Designing an antibody Fv against a DUF3343 domain-containing protein

This site on a DUF3343 domain-containing protein from an Oscillospiraceae bacterium mixes exposed nonpolar side chains with arginines and the open backbone of a strand. The chemical problem is to cover the greasy surface while giving the charged and polar groups partners to replace the water they lose. All structures and binding effects described here are computed predictions, and none has been measured.

Target sequence: MQRYCFTFRSITSAMQAQTLLKQAGIPAALMRTPSELRTHGCGYCLSVGEKSYFASESILMQGEKRYQKSYQRTEHGSWQEVEA

Starting Fv: VH: QVQLVQSGAEVKKPGSSVKVSCKASGGTFSNVVFGWVRQAPGQGLEWVGSVLPILGTANYARKFQGRVTITADKSSNIAYMELTSLRFEDTAVYYCARDPFEVDEDDPDDYVITLDVWGQGTTVTVSS VL: QSALTQPPSASGSPGQSVTISCTGTYNDVGDFDYVSWYQQHAGKVPKLMIFEVNIRLSGVPDRFSGSKSGNTASLTVSGLQAEDEADYYCSSSDKKKKTAVFGGGTKLTVL

Numbering runs sequentially along each chain and follows no antibody scheme. The starting design, which is the first running best, engages the target mainly through heavy-chain CDR-H3 and the region around light-chain CDR-L2.

Once heavy-chain P100L/D104R is introduced, the predicted interaction strengthens. In CDR-H3, leucine rests against target L30, which proline only grazes. Arginine keeps the contact with target M31, reaches P34 and trades a salt bridge to R73 for one to E36. Heavy-chain V103 and E105 gain backbone hydrogen bonds to target Q2, while light-chain I55 loosens against target Y44. Better nonpolar coverage and a better-seated loop may both contribute. Both changes carry forward.

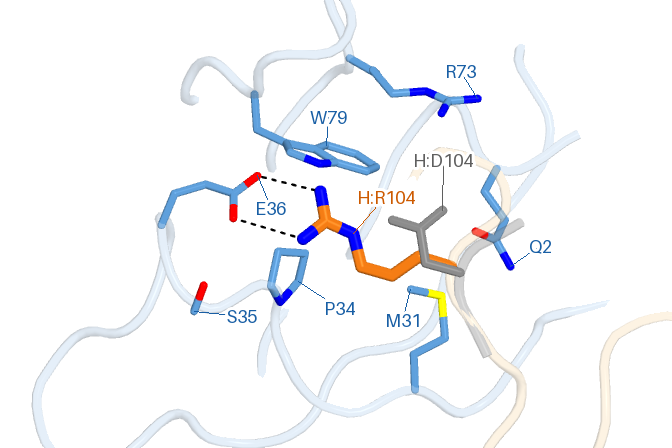
Heavy-chain D104R, with the old side chain gray, the new one orange and target residues, including M31, P34, E36 and R73, blue. Here and below, any dashes link polar atoms that lie close in one sampled model; the text follows the consensus of the predictions, so the two can differ.

Given heavy-chain E105R with light-chain I55W, the model expects greatly diminished binding. The glutamate hydrogen-bonds to the backbone of target M1 and Q2 and pairs with R73, while the CDR-L2 isoleucine skims target I11 and Y44. The variant cannot be placed reliably, so its contacts are unknown. Charge reversal beside an arginine and the bulk of tryptophan are both possible causes. Neither change is kept.

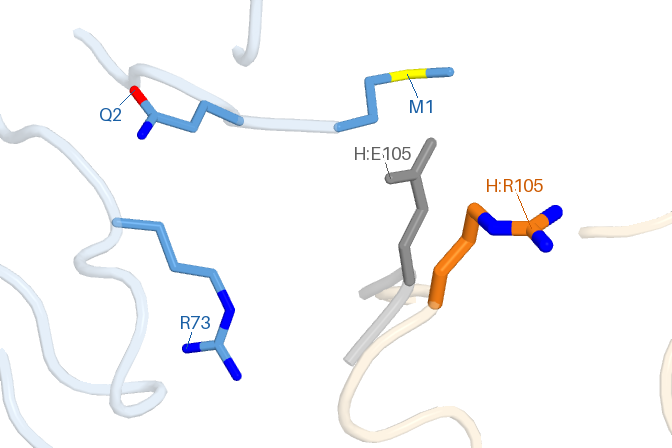
Heavy-chain E105R, shown with target M1, Q2 and R73.

With light-chain F51W/R56K, the complex is predicted to form less readily. The framework phenylalanine lies against target I11 and Y44, whereas tryptophan meets R32, G43 and Y44 and hydrogen-bonds to the last. Light-chain position 56 is peripheral with either residue. The pose shifts, separating heavy-chain L100 from target L30 and heavy-chain F101 from target I11, and bringing heavy-chain R104 near the like charge of target R73. The larger ring may disturb the surrounding fit. The running best stands.

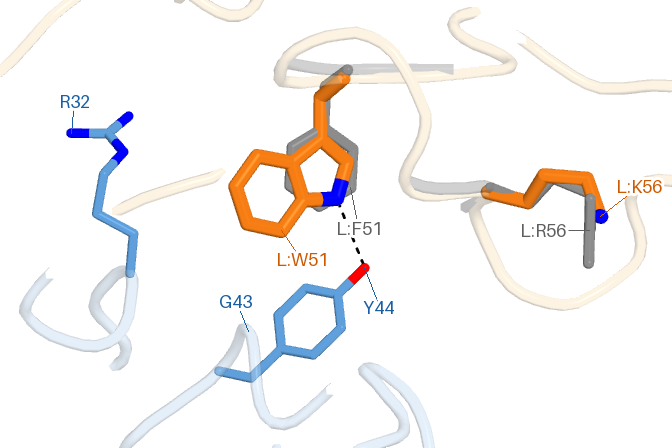
Light-chain F51W/R56K near target R32, G43 and Y44, with the old binder laid onto the new pose.

Heavy-chain R104D/D116A is a probable improvement in predicted binding. The restored aspartate gives up target P34 and E36, keeps M31 and recovers the salt bridge to R73. Heavy-chain position 116 has no lasting target contact before or after. Elsewhere, heavy-chain E102 gains a hydrogen bond to target Q2 and heavy-chain D110 pairs with target R38, although light-chain K95 also approaches that positive charge. The benefit could reflect charge matching, an indirect effect on loop shape, or both. This variant becomes the running best.

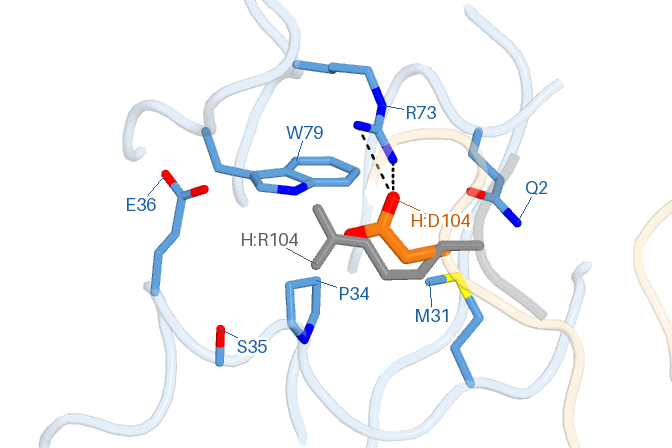
Heavy-chain R104D among target residues including M31, P34, E36 and R73.

If heavy-chain D106Q and light-chain L57T go ahead, the running best is expected to remain the better binder. Glutamine replaces the salt bridge to target R73 with a hydrogen bond and leaves G77. Threonine, shorter and more polar than leucine, no longer holds target M15, and light-chain S58 loses that methionine too. Either site could account for the decline, and both changes are dropped.

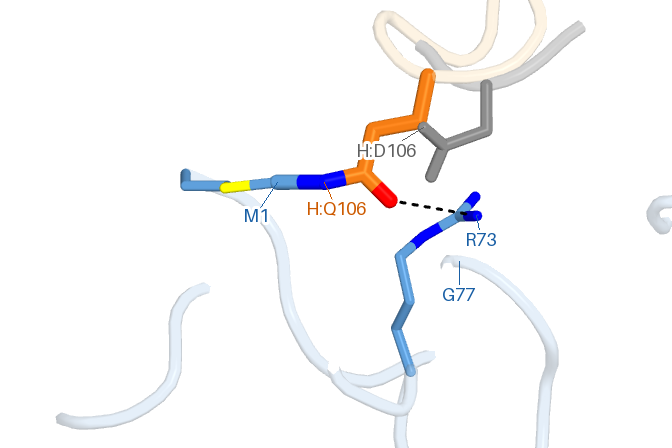
Heavy-chain D106Q beside target M1, R73 and G77.

Heavy-chain E102V/E105Y, set against the running best, is predicted to bind more weakly. Valine preserves the main-chain hydrogen bond with target L30 and touches A29 and M31, but cannot make glutamate's hydrogen bond to Q2. Tyrosine also lets go of target Q2 and merely brushes M1. Added nonpolar contact apparently fails to repay the lost polar grip. Neither change is kept.

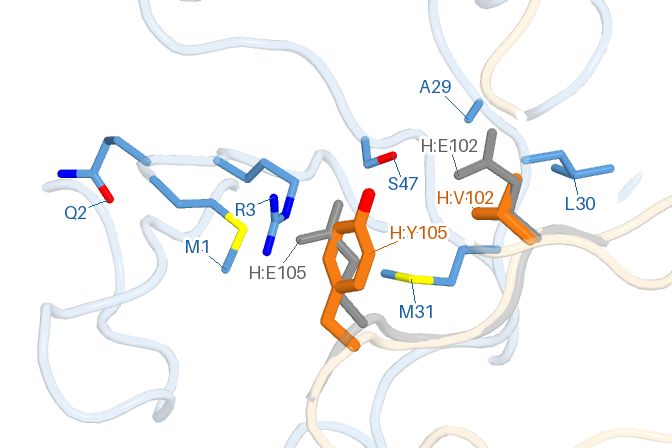
Heavy-chain E102V/E105Y with target residues including M1, Q2, A29, L30 and M31.

Once heavy-chain S30G/D106Y is introduced, the modelled interaction strengthens. Tyrosine forgoes the salt bridge and instead lies against target R73 and G77. Aromatic rings can sit favorably along an arginine side chain, which may be worth more here than an ion pair. Heavy-chain position 30, in CDR-H1, makes no persistent target contact as either residue, though an indirect effect remains possible. Both changes carry forward.

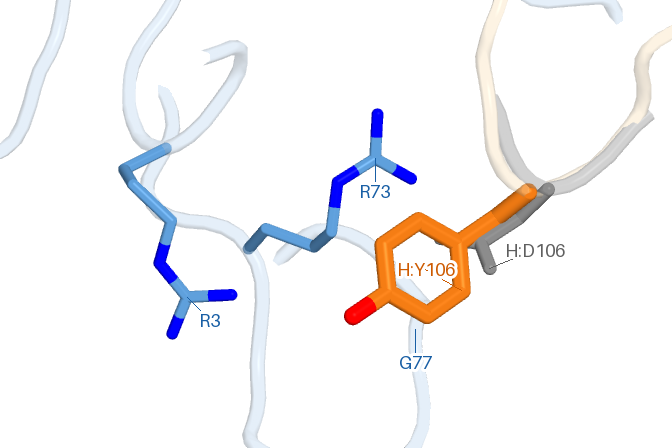
Heavy-chain D106Y beside target R3, R73 and G77.

Given heavy-chain Y106H/V112L, the model expects essentially unaltered binding. Histidine still covers target R73 and G77 and adds a hydrogen bond to the arginine. Leucine makes fuller contact with target R32 than valine does. The smaller ring seems an adequate substitute, but the added contacts bring no evident benefit, so the running best stays.

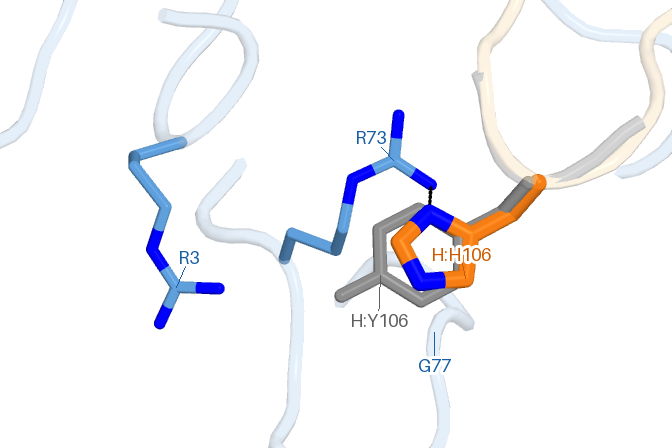
Heavy-chain Y106H beside target R3, R73 and G77.

With heavy-chain L100Y/F101L, the complex is predicted to form far less readily. The phenylalanine nests among target I11, L30, M31, R32 and Y44, and its leucine replacement reaches only L30 and R32. The neighboring tyrosine sits loosely by target M15, Q18 and L30. The loop's hydrogen bonds to target Q2 disappear, although others form to target S35 and Y44. A poorly filled nonpolar center probably unseats the loop. The variant is set aside.

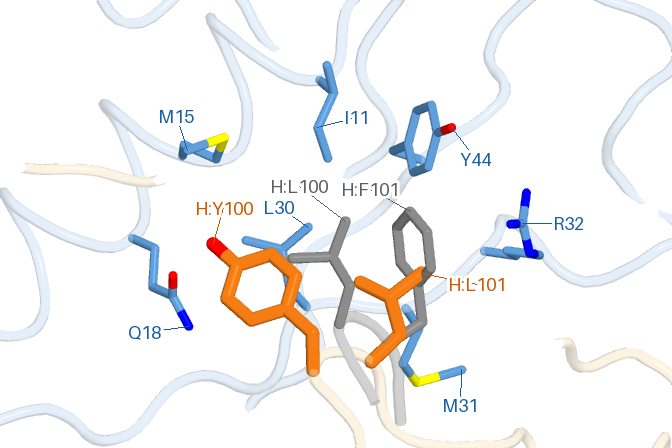
Heavy-chain L100Y/F101L with target residues including I11, L30, M31, R32 and Y44.

Heavy-chain F101M with light-chain F51Y is, by prediction, a severe impairment. The two phenylalanines normally share target I11 and Y44. Methionine removes one rigid ring, and tyrosine adds a polar hydroxyl to the other. This may spoil their joint fit, but no dependable bound structure emerges to show how. The running best stands.

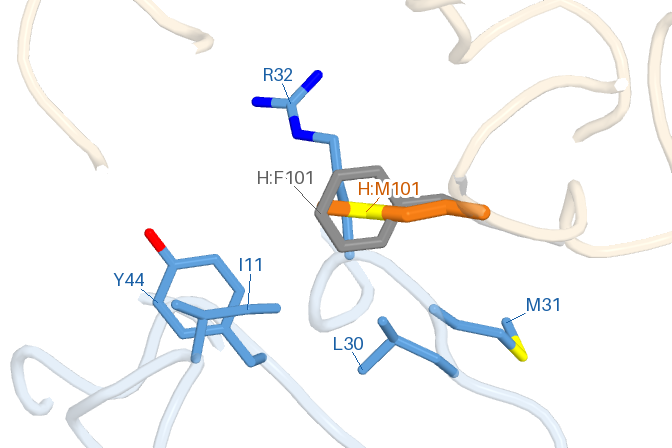
Heavy-chain F101M, shown with target I11, L30, M31, R32 and Y44.

If heavy-chain V112P and light-chain F51S go ahead, the running best is again expected to bind better. Proline sits more closely against target R32 than valine does, but serine loses the ring's contacts with target I11 and Y44. Light-chain L57 also leaves target M15, and heavy-chain D110 loses its salt bridge to target R38. Uncovering the nonpolar patch is a plausible cause. Both changes are dropped.

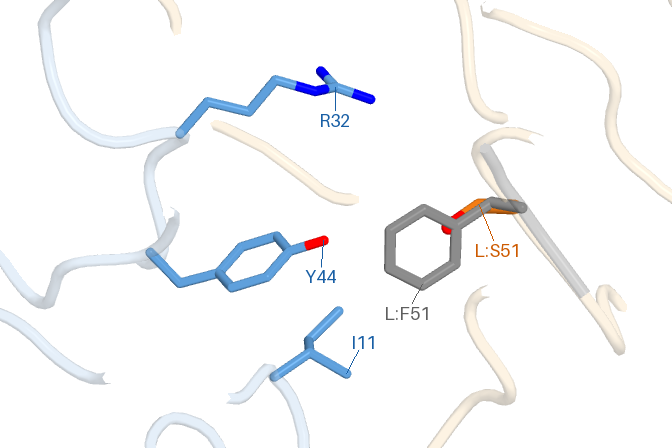
Light-chain F51S near target I11, R32 and Y44.

Heavy-chain Y106L with light-chain E52D, compared with the running best, is about equivalent in predicted binding. Leucine touches target R73 and G77 as tyrosine does, suggesting that covering them matters more than aromaticity. The shorter CDR-L2 acid still pairs with target R32. At target Q2, heavy-chain E105 gains a hydrogen bond as heavy-chain E102 loses one. The running best is retained.

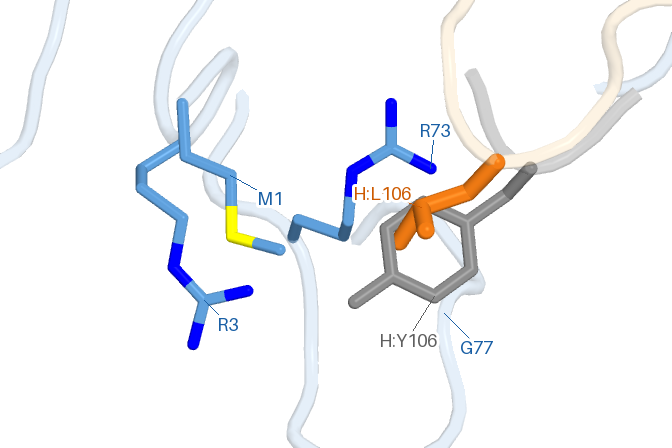
Heavy-chain Y106L beside target M1, R3, R73 and G77.

Once heavy-chain D104E/Y106G is introduced, the computed interaction weakens. Glutamate keeps aspartate's contact with target M31 and its salt bridge to R73, and extends to P34. Glycine, having no side chain, abandons target G77 and scarcely reaches R73. That lost coverage is the likelier cause, though the longer acid is not tested alone. Neither change is kept.

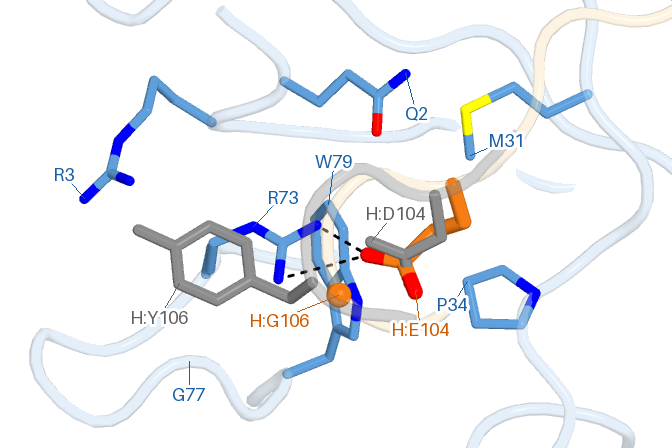
Heavy-chain D104E/Y106G with target residues including M31, P34, R73 and G77.

Given heavy-chain E105P with light-chain I55Y, the model expects sharply diminished binding. Proline lacks an amide hydrogen and restricts the backbone, which may explain why it loses target Q2 and why heavy-chain E102 and V103 lose their hydrogen bonds there too. Tyrosine leans on target Y44 where isoleucine now rests on I11, and light-chain L57 parts from target M15. The variant is set aside.

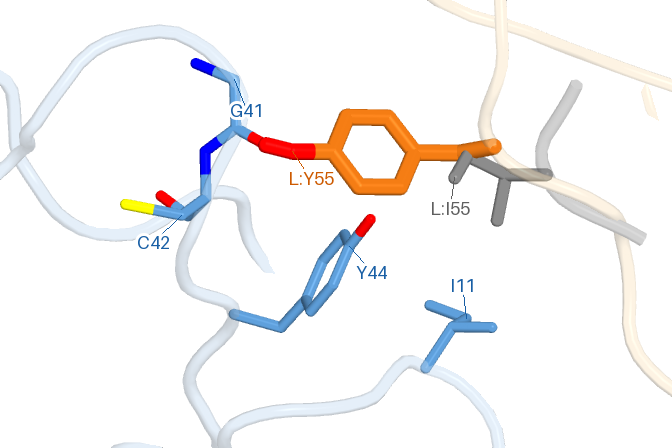
Light-chain I55Y near target I11, G41, C42 and Y44.

With heavy-chain E105P/Y106K, the complex is predicted to form less readily. The same hydrogen bonds to target Q2 vanish, supporting the idea that proline disrupts this stretch of CDR-H3. Lysine stays against target R73 but, unlike tyrosine, misses G77 and places a positive charge beside the arginine. The running best stands.

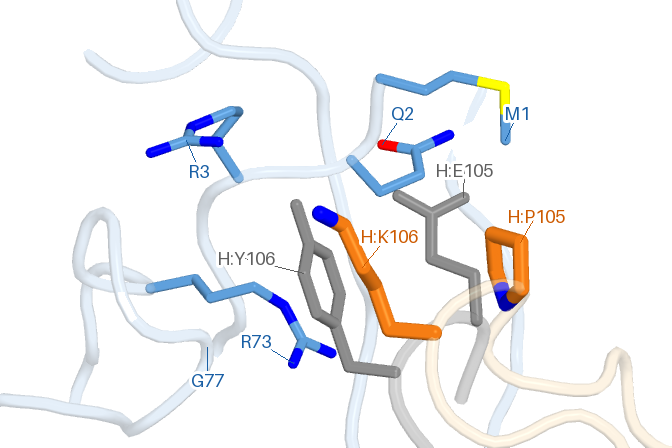
Heavy-chain E105P/Y106K with target M1, Q2, R3, R73 and G77.

Heavy-chain E102Q/Y106M is a probable impairment of modelled binding. Glutamine retains the contact with target A29 and the main-chain bond with L30, yet loses the hydrogen bond to Q2 despite matching glutamate in size. Methionine reaches target R73 but not G77, and light-chain L57 slips off target M15. These separate losses may add up. Both changes are dropped.

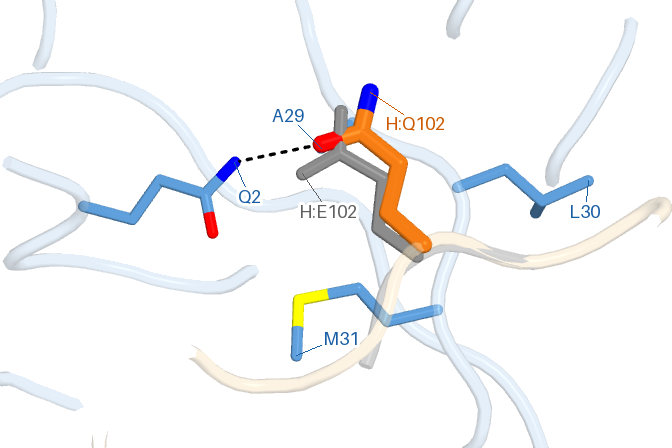
Heavy-chain E102Q beside target Q2, A29, L30 and M31.

If heavy-chain E105L/T114G goes ahead, the running best is expected to be by far the better binder. Leucine preserves glutamate's contact and backbone hydrogen bond with target Q2, whereas glycine removes threonine's hydrogen bond to target R32. Heavy-chain E102 also loses its bond to target Q2, and heavy-chain D110 its salt bridge to target R38. Glycine may loosen the loop, but the missing glutamate charge could matter too. Neither change is kept.

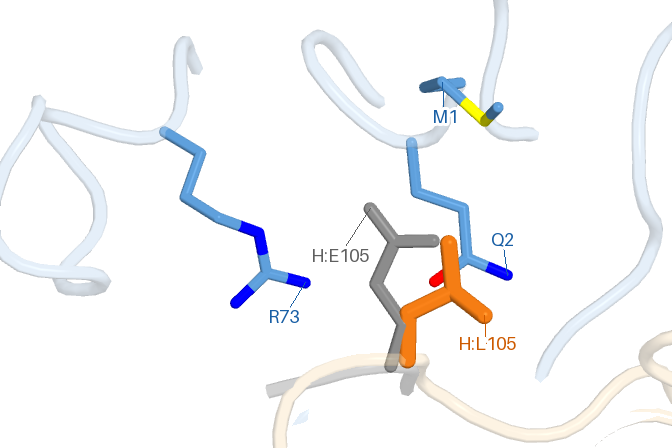
Heavy-chain E105L beside target M1, Q2 and R73.

The best design overall carries heavy-chain S30G/P100L/D106Y/D116A, with heavy-chain D104 restored and the light chain unchanged. It is predicted to bind far better than the starting design, and its interface is modelled with confidence.

Final Fv: VH: QVQLVQSGAEVKKPGSSVKVSCKASGGTFGNVVFGWVRQAPGQGLEWVGSVLPILGTANYARKFQGRVTITADKSSNIAYMELTSLRFEDTAVYYCARDLFEVDEYDPDDYVITLAVWGQGTTVTVSS VL: QSALTQPPSASGSPGQSVTISCTGTYNDVGDFDYVSWYQQHAGKVPKLMIFEVNIRLSGVPDRFSGSKSGNTASLTVSGLQAEDEADYYCSSSDKKKKTAVFGGGTKLTVL

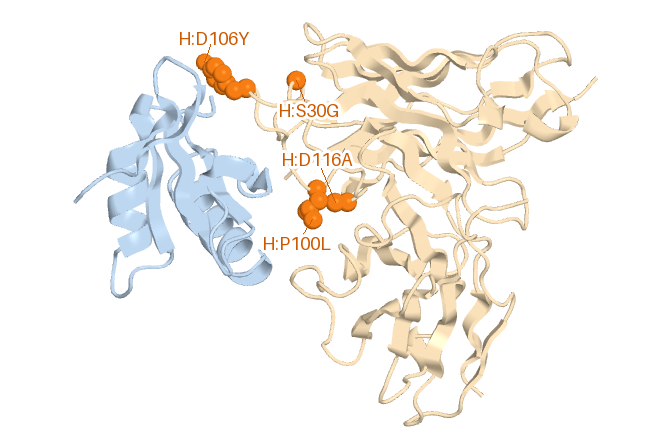
The whole final complex, with the target pale blue, the binder pale orange and side chains that differ from the start as orange spheres.

Because changes come in pairs, the preference at each position is an inference. The predictions favor a nonpolar center in which heavy-chain F101 and light-chain F51 share target I11 and Y44, flanked by heavy-chain L100 on target L30 and light-chain L57 on target M15. Around it they favor acids facing arginines: heavy-chain D104 at target R73, heavy-chain D110 at target R38, and either acid at light-chain position 52 opposite target R32, which also hydrogen-bonds to heavy-chain T114. Heavy-chain E102 and the backbone of heavy-chain V103 and E105 secure target Q2. Heavy-chain position 106 does best with a side chain covering both target R73 and G77, as tyrosine, histidine and leucine do.

The predictions disfavor replacing either central phenylalanine, putting a large aromatic at light-chain position 55, or shortening light-chain L57. They also argue against glycine at heavy-chain positions 106 and 114, and against replacing heavy-chain E102 or E105, particularly in ways that release target Q2.